Side-chain swaps in a minibinder against LutR

The target is the bacterial HTH-type transcriptional regulator LutR: MKLDILTKTESFDVQKTIISKIRDLINLKNLEPGDKLPSERMLSEKFEVTRSNVREAIQKLEFYGLLKSIPQSGTFVANIGVTALNGMIEDILRLEEPDFKSLVETRILLELKTARLAALRRTDEDLVKMKEALDAYSEKVNNGEDAVQEDLLFHLAIAKASGNSTMNTFMLIITPEIITNFEKYHVCDKSLAELGIVEHQSIFDAIKKQDPQLAKQKMKEHFKILYQYCYNT

The starting binder has 78 residues: SEEKERLRFEIRINLARIESTGYSTPDVTEAEIEAMDLDELRRLHRRAVTLAAISLIPFFMALYKAFFGGDGSGAAAQ

The two are predicted to dock like this:
């Protein structure tokens, strides 16, 4: 139902355009939470759209808590927290409270594909980013420190290297949920973290030498242990 | 501190979300993020979260149109 609000009740292309222009305005003007947007009239003139179109776009952004209109005072950038952002993503995607198992299955599906594509499409700059994350992970593990963030950064570097921006964006969407669930497993994952050093290296080597089948296979082997751990009863 | 590291990680994710959806990020470097104090990190974090959230709405609208709209050619043509 929340997706219907975005697509079925308003002019789709005009609304997308206005939302994109509001986003660009916020970035260009360095607006922060609490700062005021130009009036609806001024936005309609600036964007060359009707005031009704602007109002509909603002109402859509207000519905998700991204803007706040105060009568006779104006429209302001709202202060959105990480929890509110996650709720918005879940509502838009119609996620019915996905459990950890569902997130792991989705992650595996995406990363088998992005590993293969990364081996086909990676640049030398992509390899530098993957290597930096690989080394940061190894350093944390060898020092006995929590390396969950460094693990995720390695996997996200592969997703970026895939050259598929949609798959990369989906990986970036589910990352906060992965972190939340990894906090549950942090204490229990020390032996897996040490195995991860070898597994990350083997994935990186396959991507570096541009072997897509090997990259997919090494990623699959990496996830086999995680999958068994998550579903072991 | 753990709060600084959490804020830096969340900032990096949200800047990547902005970039992956095809929009300009705030003008900030990795070196600047590492050097920021807690108040600076909190300000950048709020900006990054807000911009990423707004950027994701057009992304989802485009995705819906590509898979369920009357013109599904956007995703299939790519």
């Amino acid at each position: 139902m929340k997706l219907d609000i975005l697509t079925k009740t308003e002019s789709f292309d005009v609304q997308k355009t206005i939302i994109s222009k509001i986003r660009d305005l916020i970035n260009l003007k360095n607006l922060e939470p609490g700062d005021k947007l130009p009036s609806e009239r001024m936005l309609s003139e600036k964007f060359e759209v009707t005031r009704s179109n602007v109002r509909e776009a603002i109402q859509k952004l207000e519905f998700y808590g991204l803007l706040k209109s105060i009568p006779q005072s104006g429209t302001f950038v709202a202060n959105i927290g990480v929890t509110a952002l996650n709720g918005m993503i879940e509502d838009i995607l119609r996620l019915e409270e996905p459990d950890f198992k569902s997130l792991v299955e989705t992650r595996i599906l995406l990363e088998l594909k992005t590993a293969r594509l990364a081996a086909l499409r990676r640049t030398d700059e992509d390899l530098v980013k993957m290597k930096e994350a690989l080394d940061a992970y190894s350093e944390k593990v060898n020092n006995g420190e929590d390396a969950v963030q460094e693990d995720l950064l390695f996997h996200l570097a592969i997703a970026k290297a895939s050259g598929n921006s949609t798959m990369n964006t989906f990986m970036l969407i589910i990352t906060p949920e992965i972190i939340t669930n990894f906090e549950k497993y942090h204490v229990c994952d020390k032996s897996l973290a040490e195995l991860g050093i070898v597994e990350h290296q083997s994935i990186f080597d396959a991507i570096k030498k541009q072997d897509p089948q090997l990259a997919k296979q090494k990623m699959k082997e990496h996830f086999k242990i995680l999958y068994q751990y998550c579903y072991n009863t | 501190s753990e709060e600084k590291e959490r804020l830096r990680f969340e900032i990096r994710i949200n800047l990547a979300r902005i970039e992956s959806t095809g929009y300009s990020t705030p003008d900030v470097t990795e070196a600047e993020i590492e050097a920021m104090d807690l108040d600076e990190l909190r300000r950048l974090h709020r900006r990054a979260v807000t911009l990423a959230a707004i950027s994701l709405i057009p992304f989802f609208m485009a995705l819906y149109k590509a898979f369920f709209g009357g013109d599904g050619s956007g995703a299939a043509a790519q």

The site is mostly helical. The binder's first helix lies against target Q149, L153 and L172, and the following loop meets target R23 and N27. Its third helix covers hydrophobic target residues, including I19, L85, I92 and F170.

All structures and binding effects here are computed predictions, not measurements. Each design makes swaps in the incumbent, the best binder so far, and is judged against it.

Problem: In which direction does S24Y/P58N/F60V move binding?

Solution: Downward, by prediction. Binder Y24 loses the serine's backbone hydrogen bonds to target R23 and N27, and the smaller V60 no longer reaches target I173. A new hydrogen bond from N58 to target S20 apparently cannot compensate.

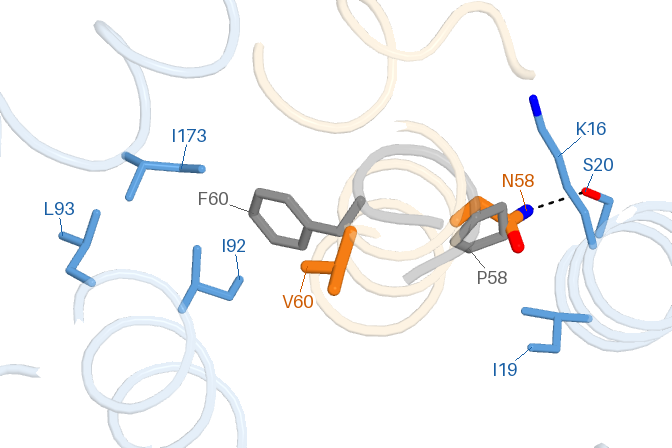
P58N/F60V near target I19, S20, I92 and I173, with old side chains gray, new ones orange and target residues blue. Dashes in these pictures mark polar contacts in a single prediction; only those that persist from model to model count as bonds in the text.

Problem: If we introduce I13Q/R47M, should the binder improve?

Solution: No, expect a steep decline. The variant cannot be placed reliably. Plausibly, polar glutamine suits target L172 less than isoleucine does, and methionine cannot replace arginine's hydrogen bonds to target N27 and N30.

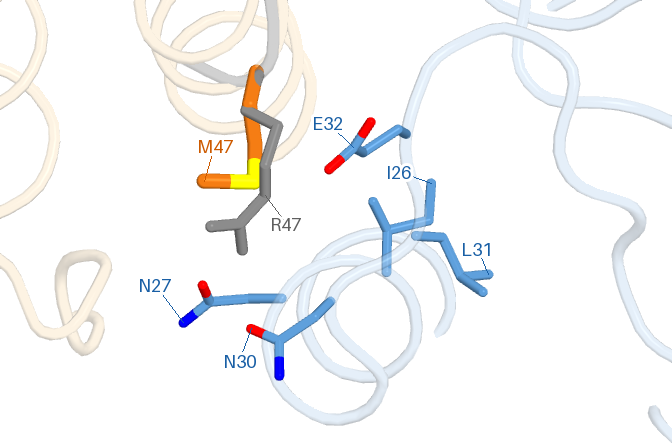
R47M laid onto the incumbent's pose, near target N27, N30 and E32.

Problem: Does F59I/F60W improve binding, or is it a liability?

Solution: It is a large predicted liability, with no dependable structure. The original phenylalanines rest against target F170 and I92, among others; a branched chain and a larger ring may fit there poorly.

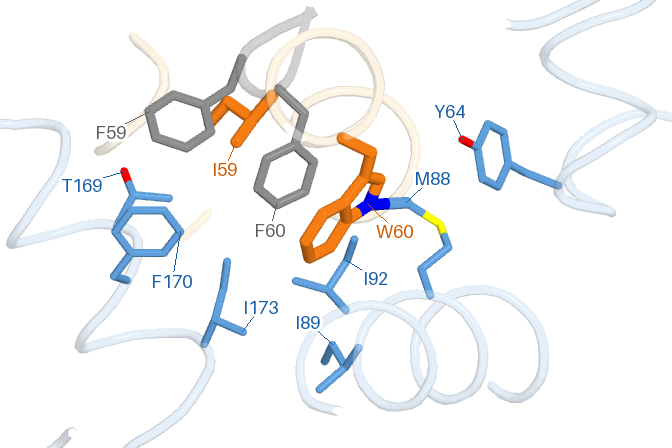
F59I/F60W near target I92, F170 and I173.

Problem: Briefly, what is the expected effect of Y23S/I54R/K65H?

Solution: Binding is expected to diminish sharply. The pose is uncertain, but R54 would bring positive charge beside target R23, and H65 probably forfeits lysine's salt bridge to target D13.

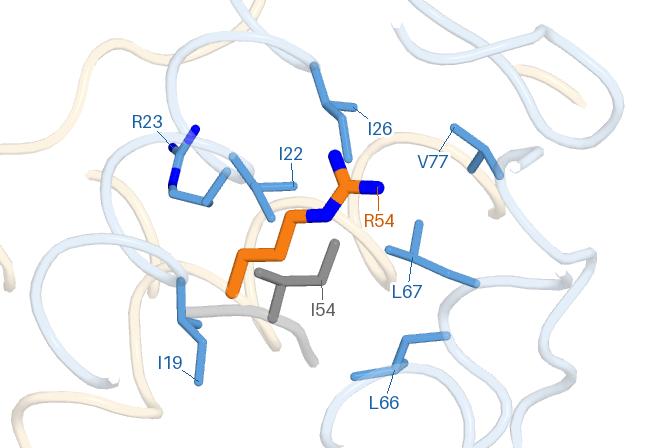
I54R laid onto the incumbent's pose, near target R23, I26 and L66.

Problem: Would Y23F/F59D bind any differently from the incumbent?

Solution: Yes, far more weakly in the prediction, which settles on no trustworthy arrangement. Binder residue 23 loses the hydroxyl that likely bonds to target S20, and aspartate beside target F170 would put charge on a hydrophobic surface.

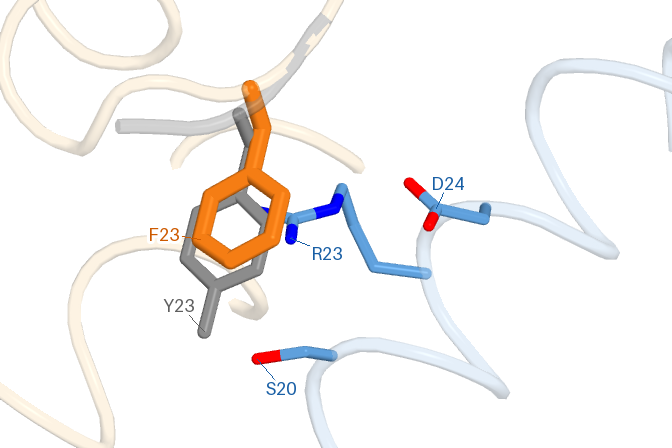
Y23F near target S20, R23 and D24.

Problem: Is there any binding penalty from F59Y/Y64M?

Solution: Yes, a penalty is predicted. Binder Y59 loses target F170, perhaps because its hydroxyl is hard to accommodate. Binder residue 64 leaves target L3 and T7 for I92.

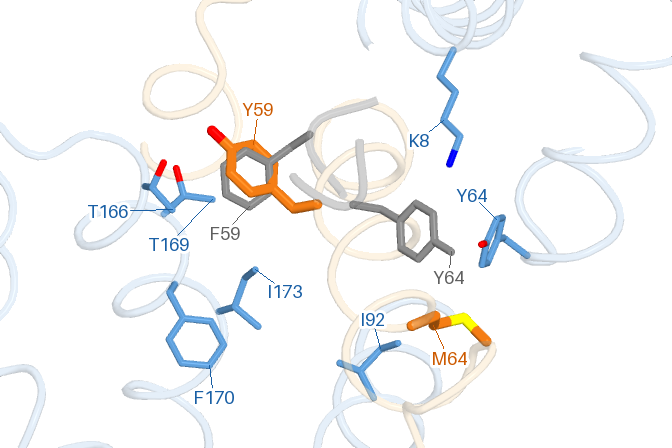
F59Y/Y64M near target I92, T166, T169 and F170.

Problem: Which way does binding go with E5I/F60L?

Solution: Essentially neither way, as modelled. Binder residue 5 only grazes target Q149 in either form, and L60 keeps target I92 while losing I173. The salt bridge from binder K65 to target D13 also goes, suggesting it is dispensable.

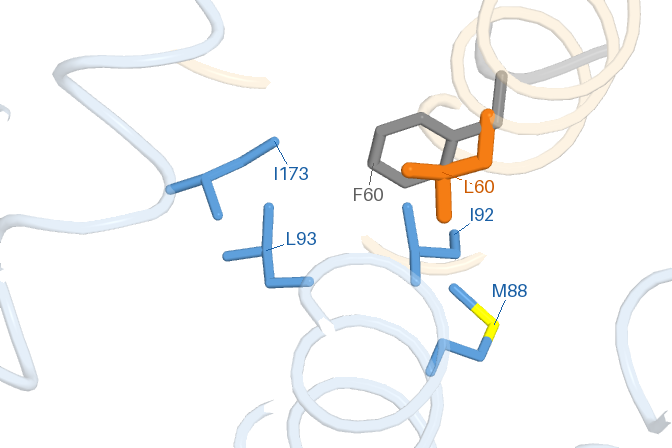
F60L near target M88, I92 and I173.

Problem: Should we expect improvement from Y23E/I54Q?

Solution: No, expect a decline. Binder E23 gains a salt bridge to target R23, but Q54 sets a polar amide against target L66, a likely cost. Packing on target I26, E32 and L85 also disappears.

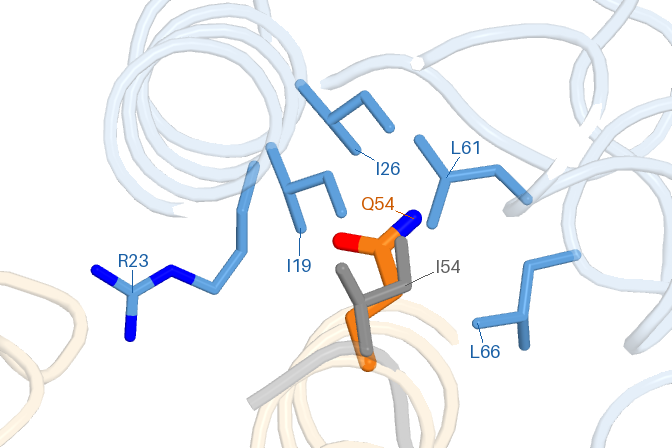
I54Q near target R23, I26 and L66.

Problem: Is A16M/V49A a help or a liability?

Solution: It is predicted to help, and this design becomes the incumbent. The longer M16 keeps target L172 and reaches L156. The smaller A49 trades target L85 for V82, which binder H45 now also touches. Filling one space and relieving another may both contribute.

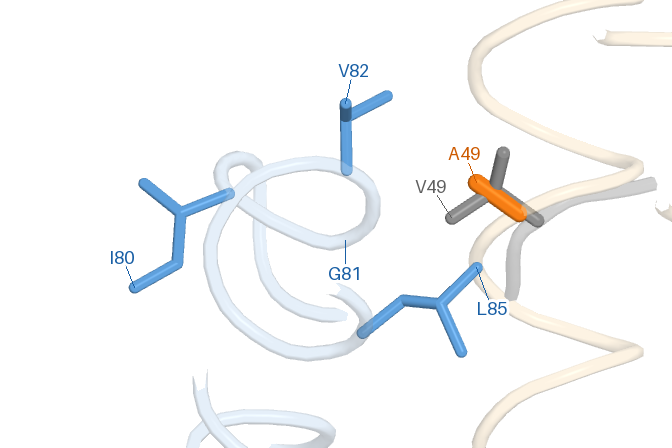
V49A near target G81, V82 and L85.

Problem: In short, what should R47K/I54L do to binding?

Solution: It is expected to have little effect, so the incumbent stays. Binder K47 still hydrogen-bonds to target N30, though no longer to N27. Leucine, similar to isoleucine in size and greasiness, keeps target R23, L61 and L66.

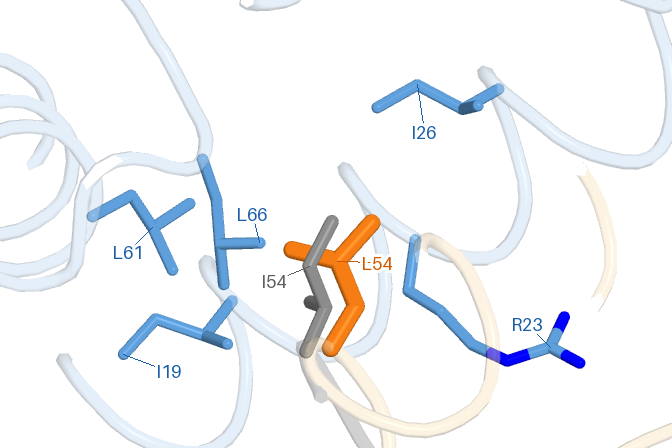
I54L near target R23, L61 and L66.

Problem: Would R17K/P58I change how strongly the binder holds?

Solution: No, predicted binding is about the same. Binder K17 still leans on target L172 but loses the hydrogen bond to its backbone, while I58 adds contact with target S20. These changes may be minor or may cancel.

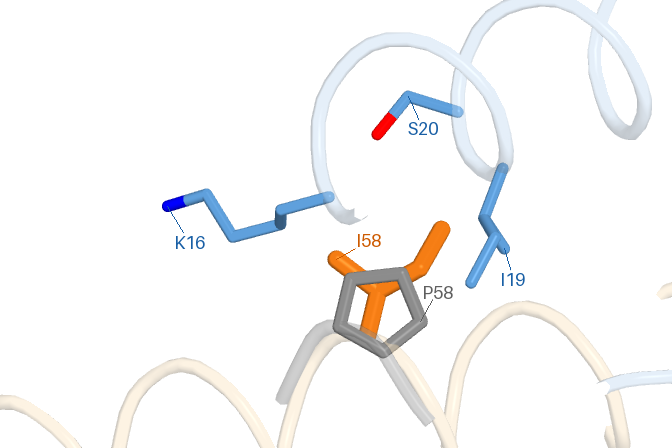
P58I near target K16, I19 and S20.

Problem: Does F59L/M61L carry any penalty?

Solution: Yes, computed binding weakens. Binder L59 loses target T166 and F170, and binder L61 loses target Q15 and K16. Both remain hydrophobic, so shape and reach seem to matter too.

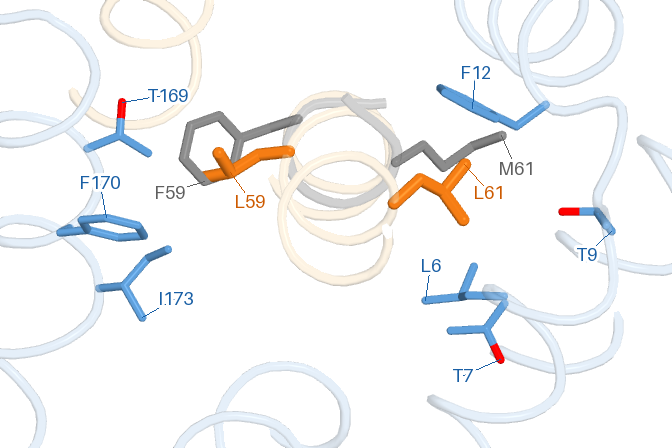
F59L/M61L near target F12, T169 and F170.

Problem: In which direction does E5R/P58E move binding?

Solution: Upward, by prediction, and both swaps join the incumbent. Where glutamate only brushes target Q149, R5 forms a salt bridge with target E150 and a hydrogen bond to the D146 backbone, despite nearby target K140. Unlike proline, E58 hydrogen-bonds to target S20 and pairs with R23. Either charge pairing could contribute.

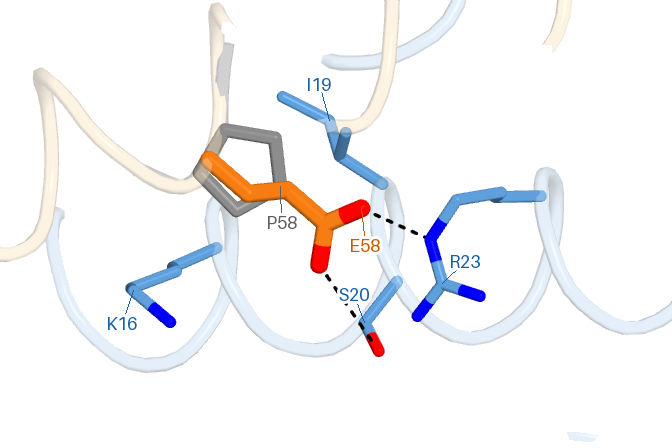
P58E near target I19, S20 and R23.

Problem: If we introduce R5E/A49V, should the binder improve?

Solution: No, expect a large decline. Binder E5 keeps no lasting contact, plausibly repelled by target E150. The bulkier V49 touches target I80 instead of V82. Since both residues revert together, their shares of the loss are unknown.

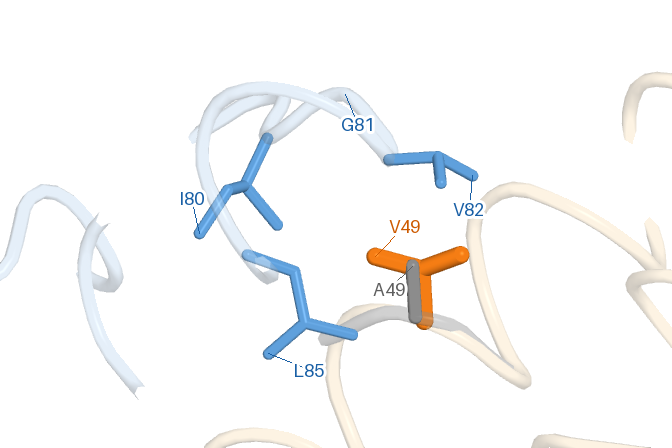
A49V near target I80, V82 and L85.

Problem: Does A49I/F59L help binding or hinder it?

Solution: It is predicted to hinder greatly. Binder L59 again loses target T166 and F170. Binder I49 meets target G81 and loses L85, while binder H45 leaves target V82, suggesting crowding.

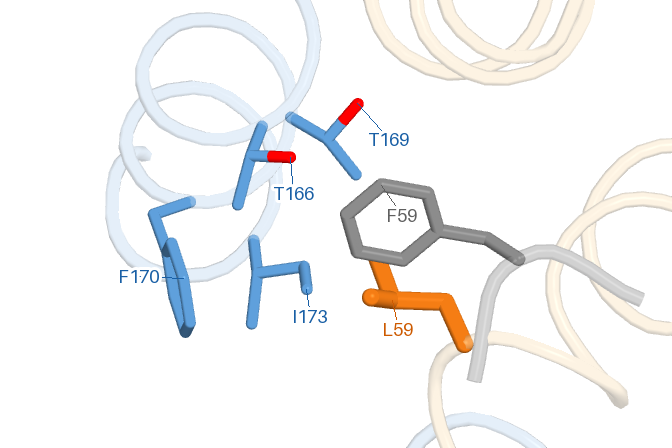
F59L near target T166, T169 and F170.

Problem: What effect should we expect from K4E/Y23N/E58L?

Solution: Binding is expected to strengthen, and all three swaps carry forward. Binder L58 gives up glutamate's polar bonds and lies against target K16, I19 and S20. Binder N23 still touches target R23, while neighboring S24 gains hydrogen bonds to target R23 and N27. Residue 4 has no persistent contact either way. Hydrophobic packing or a better seated loop may explain the gain.

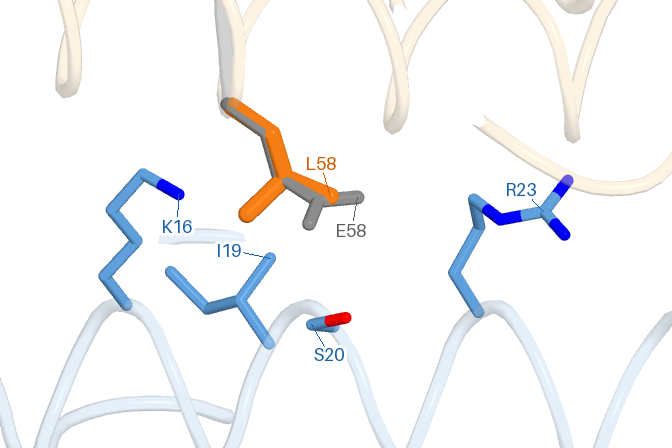
E58L near target K16, I19, S20 and R23.

Problem: Would M16Y/M61F bind any differently from the incumbent?

Solution: Yes, more weakly, as modelled. Binder Y16 loses target L156, and F61 loses target Q15. Rigid rings may follow these surfaces less well than flexible methionines.

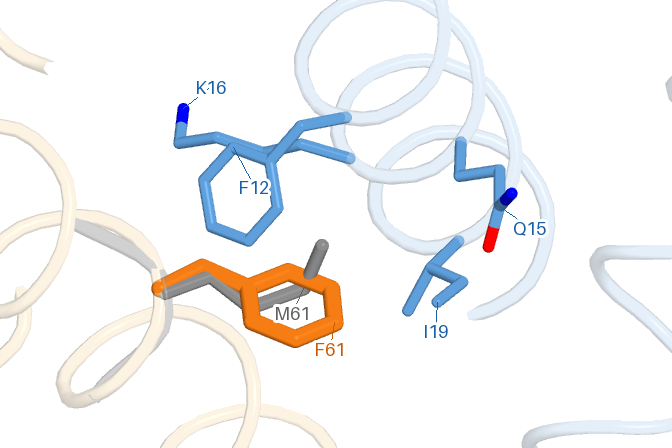
M61F near target F12, Q15, K16 and I19.

The best design carries K4E/E5R/A16M/Y23N/V49A/P58L and is predicted to bind far better than the start, with a confidently modelled interface: SEEERRLRFEIRINLMRIESTGNSTPDVTEAEIEAMDLDELRRLHRRAATLAAISLILFFMALYKAFFGGDGSGAAAQ

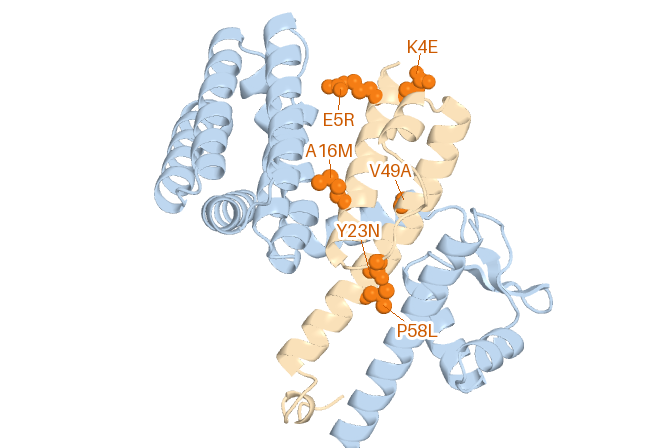
The final complex, with the target pale blue, the binder pale orange and side chains that differ from the start as orange spheres.

What does LutR want from a binder? Every design changes several residues, so individual preferences remain inferences. The predictions favor a hydrophobic third helix, with phenylalanine at 59 against target T166, T169 and F170, methionine at 61 along target F12 and Q15, and small alanine at 49 beside target V82. Isoleucine or leucine serves at 54, and phenylalanine or leucine at 60. Position 58 accepts varied chemistry, with leucine in the best design.

Elsewhere they favor arginine at 5 near target E150, methionine at 16 spanning target L156 and L172, serine at 24 bonding to target R23 and N27, and arginine or lysine at 47 bonding to target N30. They disfavor designs that replace binder F59, put polar side chains at 54, enlarge 49, or set aromatic rings at 16, 24 or 61.